Mutations in a minibinder designed against a Geomicrobium methyltransferase

The target is a methyltransferase from Geomicrobium sp. JCM 19037, and the sequence used may be only one domain of the protein.

Target sequence: MNIAEYLKPGGMMVMSVPNFMHSSVVIPMLEGKWQVNDGGVTKWSHLRHFTPFTVDDLFPSEHFNMRVKTYTQLQQDEKQQAFLQDIQEAGKKHGISVDHLAQLSSMYQIILQVEWLGGEKK

The starting binder has 94 residues: MDLEEYARQNSVYLQKKRNYDGNPYLRLFMLDPEVQMLKAVMRADGDDAIVDVQYQPPSSKEAEKSLDEFAELMREAARITYGDKKIKIRRIEN

In silico complex, binder last:
């Protein structure tokens, strides 16, 4: 959707985007339990999936100011947290960049407030 | 040491991007317990390396320290990437 066509410069929009790095996604994937259903968020062919780092791709800084970027938290049980910390440590041991995995996987929704700065003029 | 190794050593998430005009830029993120997510954008502009460190005003001395330390990490990242260019660091309030 091209929101730029519906807002005046300075217009604000608030939204939430699911965090694809949340443990409710990551752990089932590692267990081989990932399931795609018809029309759901997990349907691979229909939805883009974002992490706290890639969500900025929706709002290029040439046209948007991301005034707020914050997160809701949803913790998993103690076994899942310990497992994710072990993966984080293993990544460090093997030079695989999974730093802060335990923290990133507790972030449930990415909450954004975005300001439209206006389009380019020819 | 190259930028990717520097980023890994400092727990900096590095993204290589292009703007609408096809010109390259870098996005860098660092998690922080005080300010959650620190972000910088770097690009070449002629003889300059432009480094925009984005922030919300710090709420504590620890947050101010975290922002200052991140900015110094980004200065070094820019030096590694852009070598001969004059580094211009700007702090951009969201």
């Amino acid at each position: 959707m091209n929101i730029a066509e519906y807002l005046k410069p300075g217009g604000m929009m608030v939204m939430s985007v699911p965090n694809f790095m949340h443990s409710s996604v990551v752990i089932p994937m590692l267990e081989g339990k990932w399931q795609v259903n018809d029309g759901g968020v997990t349907k691979w062919s229909h939805l883009r999936h974002f992490t706290p780092f890639t969500v900025d791709d929706l709002f290029p800084s040439e046209h948007f100011n991301m005034r707020v970027k914050t997160y809701t938290q949803l913790q998993q049980d103690e076994k899942q947290q310990a497992f994710l910390q072990d993966i984080q440590e293993a990544g460090k041991k093997h030079g695989i960049s999974v730093d802060h995995l335990a923290q990133l996987s507790s972030m449930y929704q990415i909450i954004l407030q975005v300001e439209w700065l206006g389009g380019e003029k020819k | 040491m190259d930028l990717e190794e520097y980023a890994r050593q400092n727990s900096v998430y590095l993204q290589k991007k292009r703007n609408y005009d096809g010109n390259p830029y870098l996005r860098l993120f660092m998690l922080d317990p005080e300010v959650q997510m620190l972000k910088a954008v770097m690009r070449a502009d002629g003889d300059d390396a432009i480094v925009d460190v984005q922030y919300q005003p710090p709420s504590s001395k620890e947050a101010e320290k975290s922002l200052d330390e991140f900015a110094e990490l980004m200065r070094e990242a820019a030096r590694i990437t852009y070598g001969d260019k004059k580094i211009k660091i700007r702090r951009i309030e969201n």

The target site runs from the loop residue Phe53 through helical Asp56 and Asp57 to a loop bearing Ser61 and a strand spanning Asn65 to Tyr71. A second patch extends from Asp99 to Met107. The binder approaches mainly with its strands. All structures and binding outcomes here are computed predictions, not measurements. Each design adds mutations to the best sequence so far, called the parent sequence.

The first design, M37I/K39R, alters the binder's third strand, where Met37 rests on target Phe53 and Lys39 forms a salt bridge with target Asp56. Predicted affinity is diminished relative to the parent sequence. The variant cannot be placed reliably, so contacts offer no explanation, although both mutations change side-chain shape while preserving chemical class.

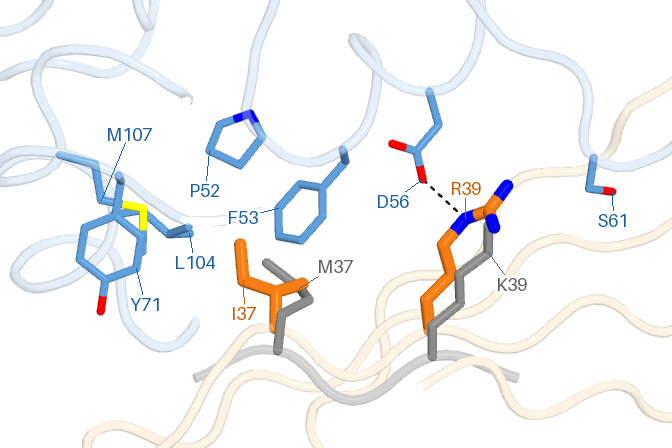
M37I/K39R near target Phe53 and Asp56, with old side chains in gray, new ones in orange and target residues in blue. The close-ups each come from a single predicted structure, whose polar contacts are dashed; the description keeps to bonds found in a majority of the models.

R27S/F29H changes the second strand. Binder Arg27 pairs with target Asp57, lies against Asp56 and hydrogen-bonds to the Phe53 backbone, while binder Phe29 contacts Phe53 and Asp56. The variant's affinity is estimated to be far lower than that of the parent sequence. No dependable pose emerges, but removing a positive charge and a hydrophobic ring together is plausibly costly.

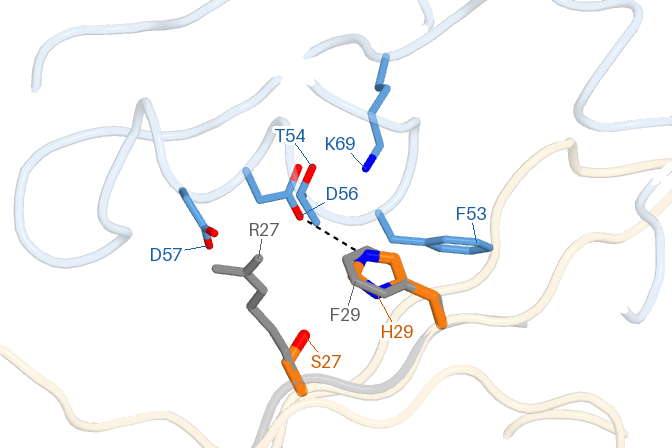
R27S/F29H beside target Phe53, Asp56 and Asp57.

In R8N/K39E, the binder gives up helical Arg8, which only grazes target Gly95, Ser97 and Asp99, and Lys39, the partner of target Asp56. Set against the parent sequence, its predicted affinity comes out far behind. The binding geometry is uncertain, though glutamate would be expected to repel the aspartate that lysine attracts.

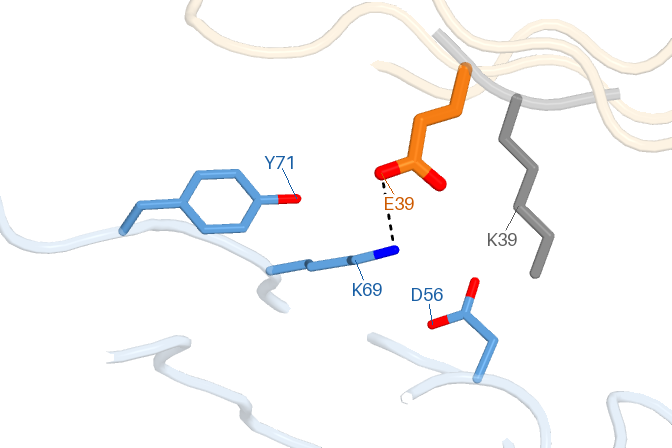
K39E with target Asp56, Lys69 and Tyr71.

F29R/L31Y replaces binder Phe29 and Leu31, both touching target Phe53, with the leucine also meeting His100, Gln103 and Leu104. The model suggests looser binding than for the parent sequence. Yet Arg29 adds a salt bridge to target Asp56, and Tyr31 reaches target Met107. Hydrogen bonds to the target's Thr70 and Phe53 backbone disappear as others form, so these more polar side chains may shift the fit unfavorably.

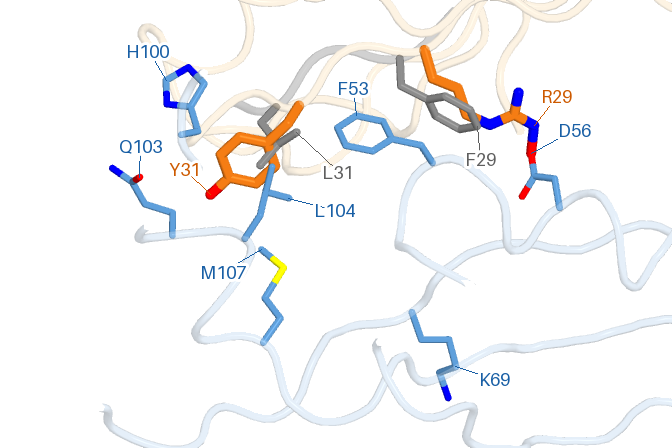
F29R/L31Y among target Phe53, Asp56, His100, Leu104 and Met107.

F29M/V35Q exchanges the binder ring lying on target Phe53 and Asp56, along with a third-strand valine that has no persistent contact. Predicted affinity improves over the parent sequence, and both mutations are carried forward. Met29 keeps the ring's partners, binder Gln35 and Leu31 reach target Met107, and binder Met37 gains target Pro52, although some contacts with Phe53 lapse. Flexible methionine may let the sheet settle differently, but its contribution cannot be separated from that of Gln35.

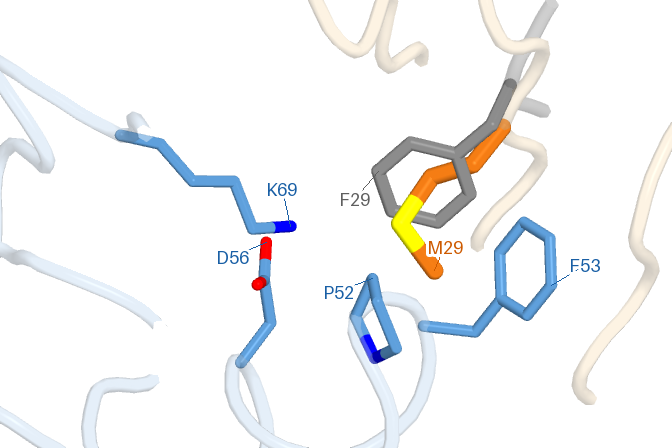
F29M near target Pro52, Phe53 and Asp56.

S11D/M29F alters binder Ser11, a loop residue hydrogen-bonded to target Asp99, and reverts the methionine lying on target Phe53 and Asp56. Affinity is estimated to be much lower than that of the parent sequence. Asp11 puts a negative charge next to Asp99, and the recently gained contacts with target Met107 and Pro52 vanish. Repulsion is a likely contributor, perhaps compounded by the returning ring.

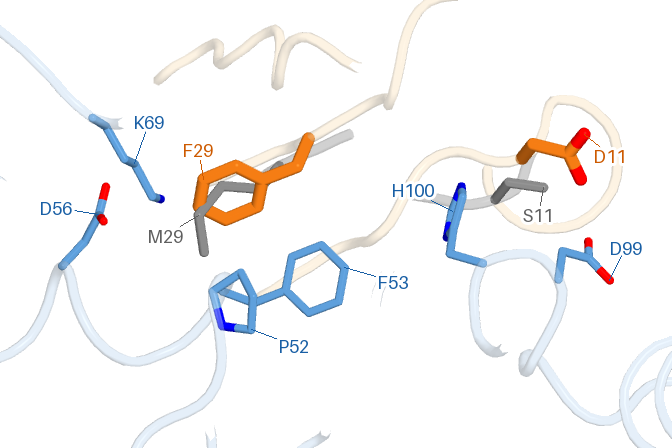
S11D/M29F with target Asp99, Phe53 and Asp56.

R27Q/M29L replaces the binder arginine that pairs with target Asp57 and the methionine that touches target Phe53 and Asp56. In predicted affinity, this design falls behind the parent sequence. Gln27 only brushes the aspartates, and Leu29 retains Phe53 but not Asp56. The missing salt bridge probably matters, as may leucine's shorter reach.

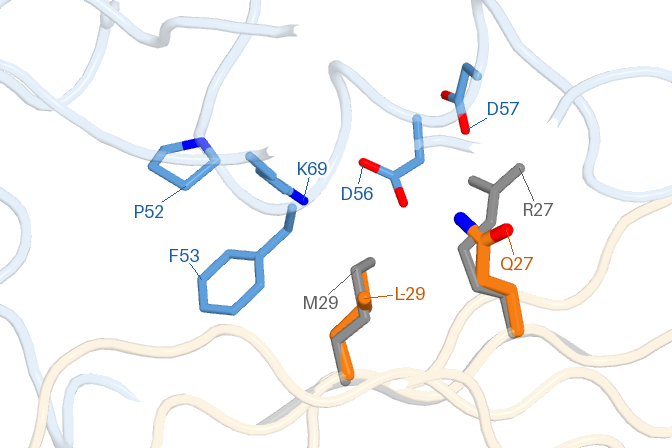
R27Q/M29L facing target Phe53, Asp56 and Asp57.

R27K/Q54Y again changes binder Arg27, which contacts target Asp56 and Asp57, together with fourth-strand Gln54, hydrogen-bonded to target Ser61. Binding is predicted to be looser than for the parent sequence. Lys27 preserves the salt bridge and bonds to the target's Phe53 backbone but no longer lies against Asp56, while Tyr54 touches Ser61 without a hydrogen bond. Either arginine's broad end group or glutamine's amide may be missed.

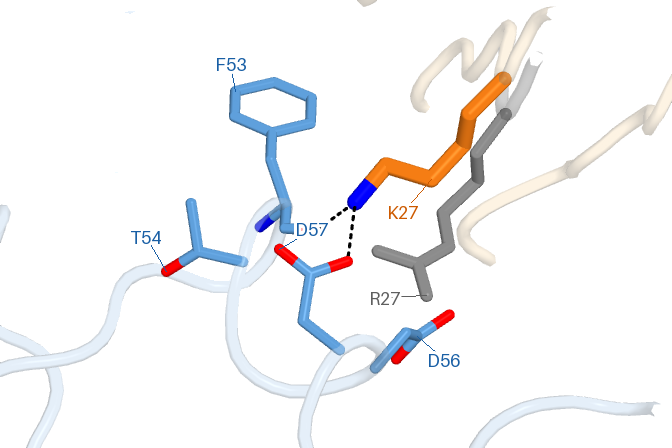
R27K near target Phe53, Asp56 and Asp57.

S11I/Y13A removes the binder hydroxyl bonded to target Asp99 and the first-strand ring resting on target Phe53. Modelled affinity is greatly diminished from the parent sequence, and no trustworthy pose is found. Isoleucine's side chain cannot hydrogen-bond to an aspartate, and alanine may be too short to reach Phe53.

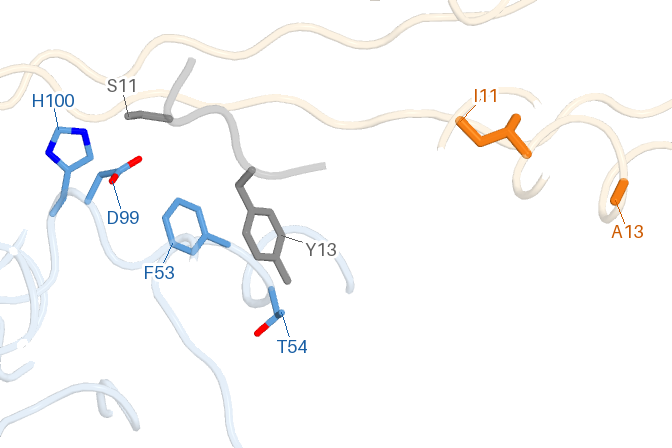
S11I/Y13A laid onto the earlier design's pose, near target Asp99 and Phe53.

In Y20L/D21T/K39Y, binder loop residues Tyr20 and Asp21 contact target His63 and Lys121, respectively, before mutation, and Lys39 pairs with target Asp56. The variant's estimated affinity is far below that of the parent sequence. Its placement is unresolved, but neutral residues at 21 and 39 cannot maintain the salt bridges there, which may account for the loss.

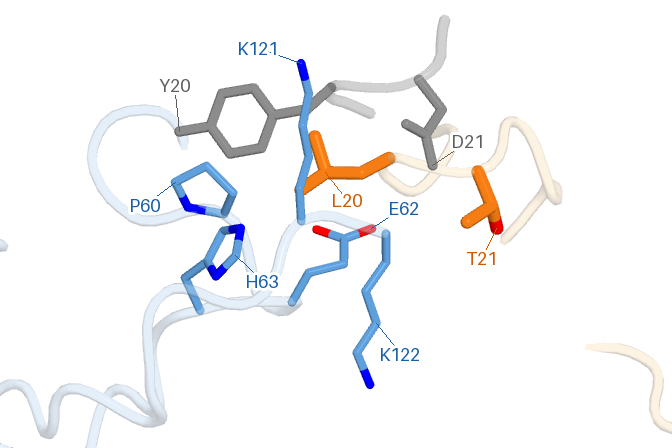
Y20L/D21T near target Pro60, His63 and Lys121.

Y13H/K39P/Q56F changes binder Tyr13 on target Phe53, Lys39 opposite target Asp56, and loop Gln56, which bonds to the target's Arg67 backbone. Compared with the parent sequence, predicted affinity comes out well behind, by a large margin. His13 still touches Phe53, and Phe56 spreads over target Arg67, Val68 and Lys69, but Pro39 makes no lasting contact. Proline forfeits the salt bridge and may distort the strand, probably outweighing the added packing.

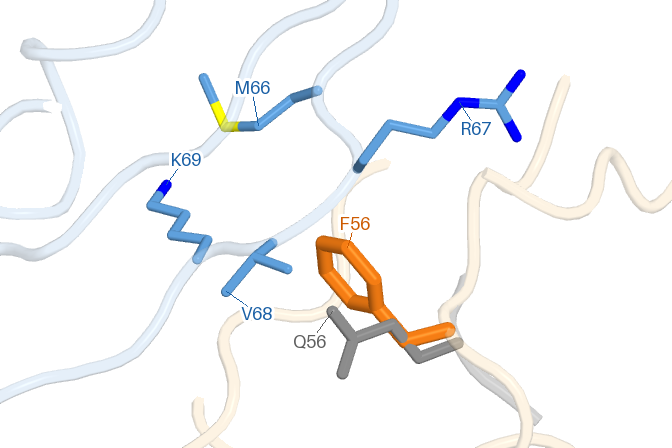
Q56F beside target Arg67, Val68 and Lys69.

Y13N/V41E replaces the binder tyrosine on target Phe53 and a third-strand valine that scarcely reaches target Ser61. The model indicates tighter binding than for the parent sequence, and both mutations are kept. Asn13 still touches Phe53, and Glu41 hydrogen-bonds to Ser61. Binder Arg8, Ser11 and Gln15 also gain hydrogen bonds involving target Gly95, His100 and Phe53, respectively. The smaller residue at 13 may permit closer approach, or the longer one at 41 may secure the edge.

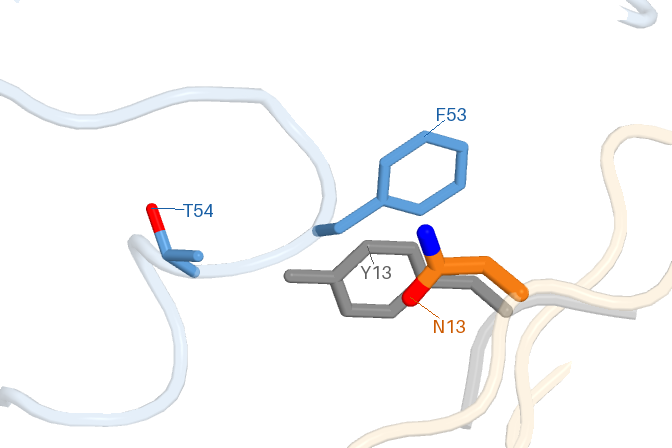
Y13N next to target Phe53 and Thr54.

P57A/N94Q changes a binder loop proline without steady contacts and the terminal asparagine, which bonds to the target's Met66 backbone and touches Met66 and Arg67. Predicted affinity is retained at about the level of the parent sequence, which stays in place. Ala57 makes no regular contact, and Gln94 keeps only the packing on Met66, suggesting that the terminal hydrogen bond contributes little.

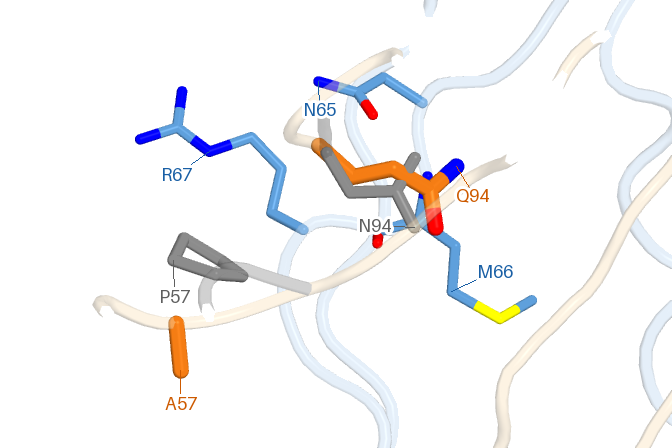
P57A/N94Q near target Asn65, Met66 and Arg67.

K39R/E41K alters the binder's partners for target Asp56 and Ser61. Its affinity is estimated to be far lower than that of the parent sequence. Both interactions survive, and Lys41 even pairs with target Glu62. However, Arg39 reaches target Met66 and approaches the positive Lys69, while binder Asp21 loses its bridge to target Lys121. Repulsion and a shifted fit may cancel the gains, consistent with the earlier decline of M37I/K39R.

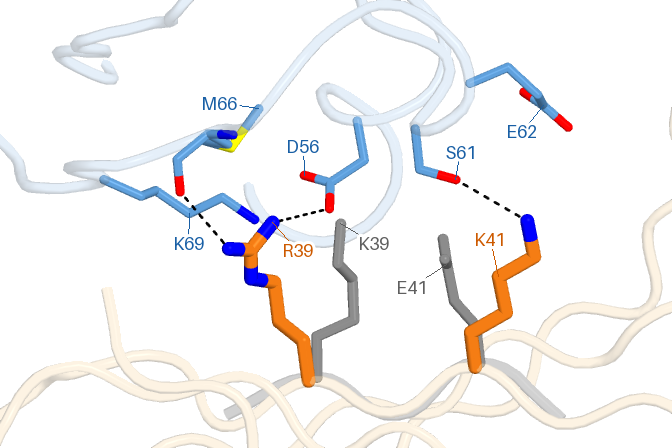
K39R/E41K among target Asp56, Ser61, Glu62 and Lys69.

M30K/E34D/N94Q changes binder Met30, which skims target His100, Glu34, which has no stable contact, and Asn94, beside target Met66 and Arg67. Predicted affinity comes out even with the parent sequence, and the mutations are not adopted. Lys30 and Asp34 remain peripheral, while Gln94 touches Met66 and bonds through its backbone to target Asn65. These positions appear tolerant.

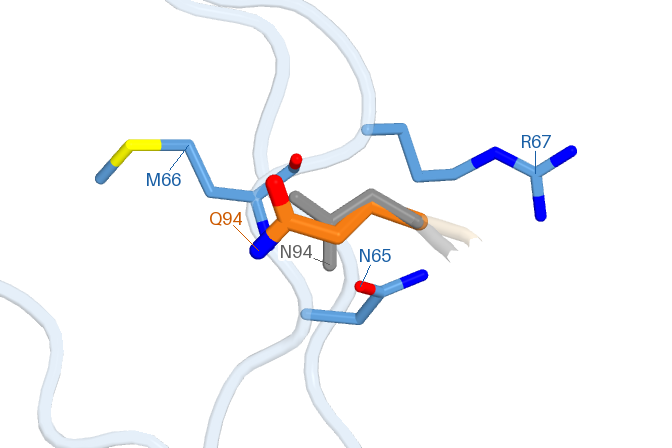
N94Q alongside target Asn65, Met66 and Arg67.

Y55I/P57A/I92Y replaces binder residues in the fourth strand, the following loop and the fifth strand, none in steady contact with the target. Binding is predicted to be tighter than for the parent sequence, and the mutations are retained. Ala57 forms a backbone-to-backbone hydrogen bond with target Arg67, which Ile55 just touches, while Tyr92 makes no lasting contact. Binder Gln54 moves from target Ser61 to Asn65 and the Met66 backbone. Alanine supplies the backbone NH that proline lacks, but P57A/N94Q formed no such bond, so the accompanying mutations may help position the loop.

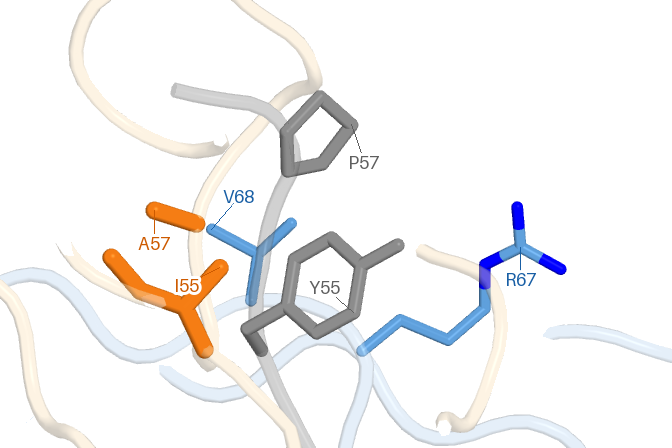
Y55I/P57A near target Arg67 and Val68, with the old binder laid onto the new pose.

This last design is the best overall, combining Y13N/F29M/V35Q/V41E/Y55I/P57A/I92Y. It is predicted to bind far better than the starting sequence, with a confidently modelled interface.

Final sequence: MDLEEYARQNSVNLQKKRNYDGNPYLRLMMLDPEQQMLKAEMRADGDDAIVDVQIQAPSSKEAEKSLDEFAELMREAARITYGDKKIKIRRYEN

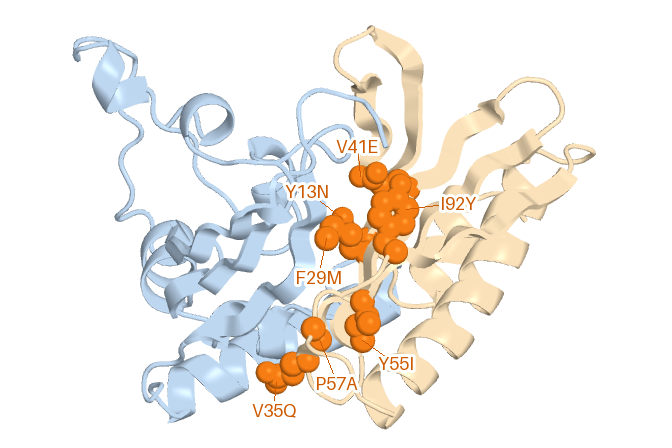
The whole final complex, with the target in pale blue, the binder in pale orange and side chains differing from the start as orange spheres.

The predictions favor a binder that meets target Asp56 and Asp57 with positive side chains, specifically Lys39 and Arg27, supported by Lys17. Every design replacing Lys39 or Arg27 fares worse, even when charge is conserved, although each also carries other mutations. Around target Phe53, they favor flexible, nonpolar Met29 and Met37 with a compact Asn13, while binder Leu31 and Gln35 cover the patch around target Gln103.

At the margins, the favored residues are polar: a small hydrogen-bonding Ser11 for target Asp99, Asp21 for target Lys121, and Glu41 for target Ser61. Binder Gln54, Gln56 and Ala57 engage the target strand from Asn65 to Lys69, largely through its backbone. The models argue against negative charge facing target Asp56 or Asp99, positive charge crowding target Lys69, and proline at binder position 39. They also suggest that an added salt bridge or larger ring is of little use when it comes at the cost of existing contacts.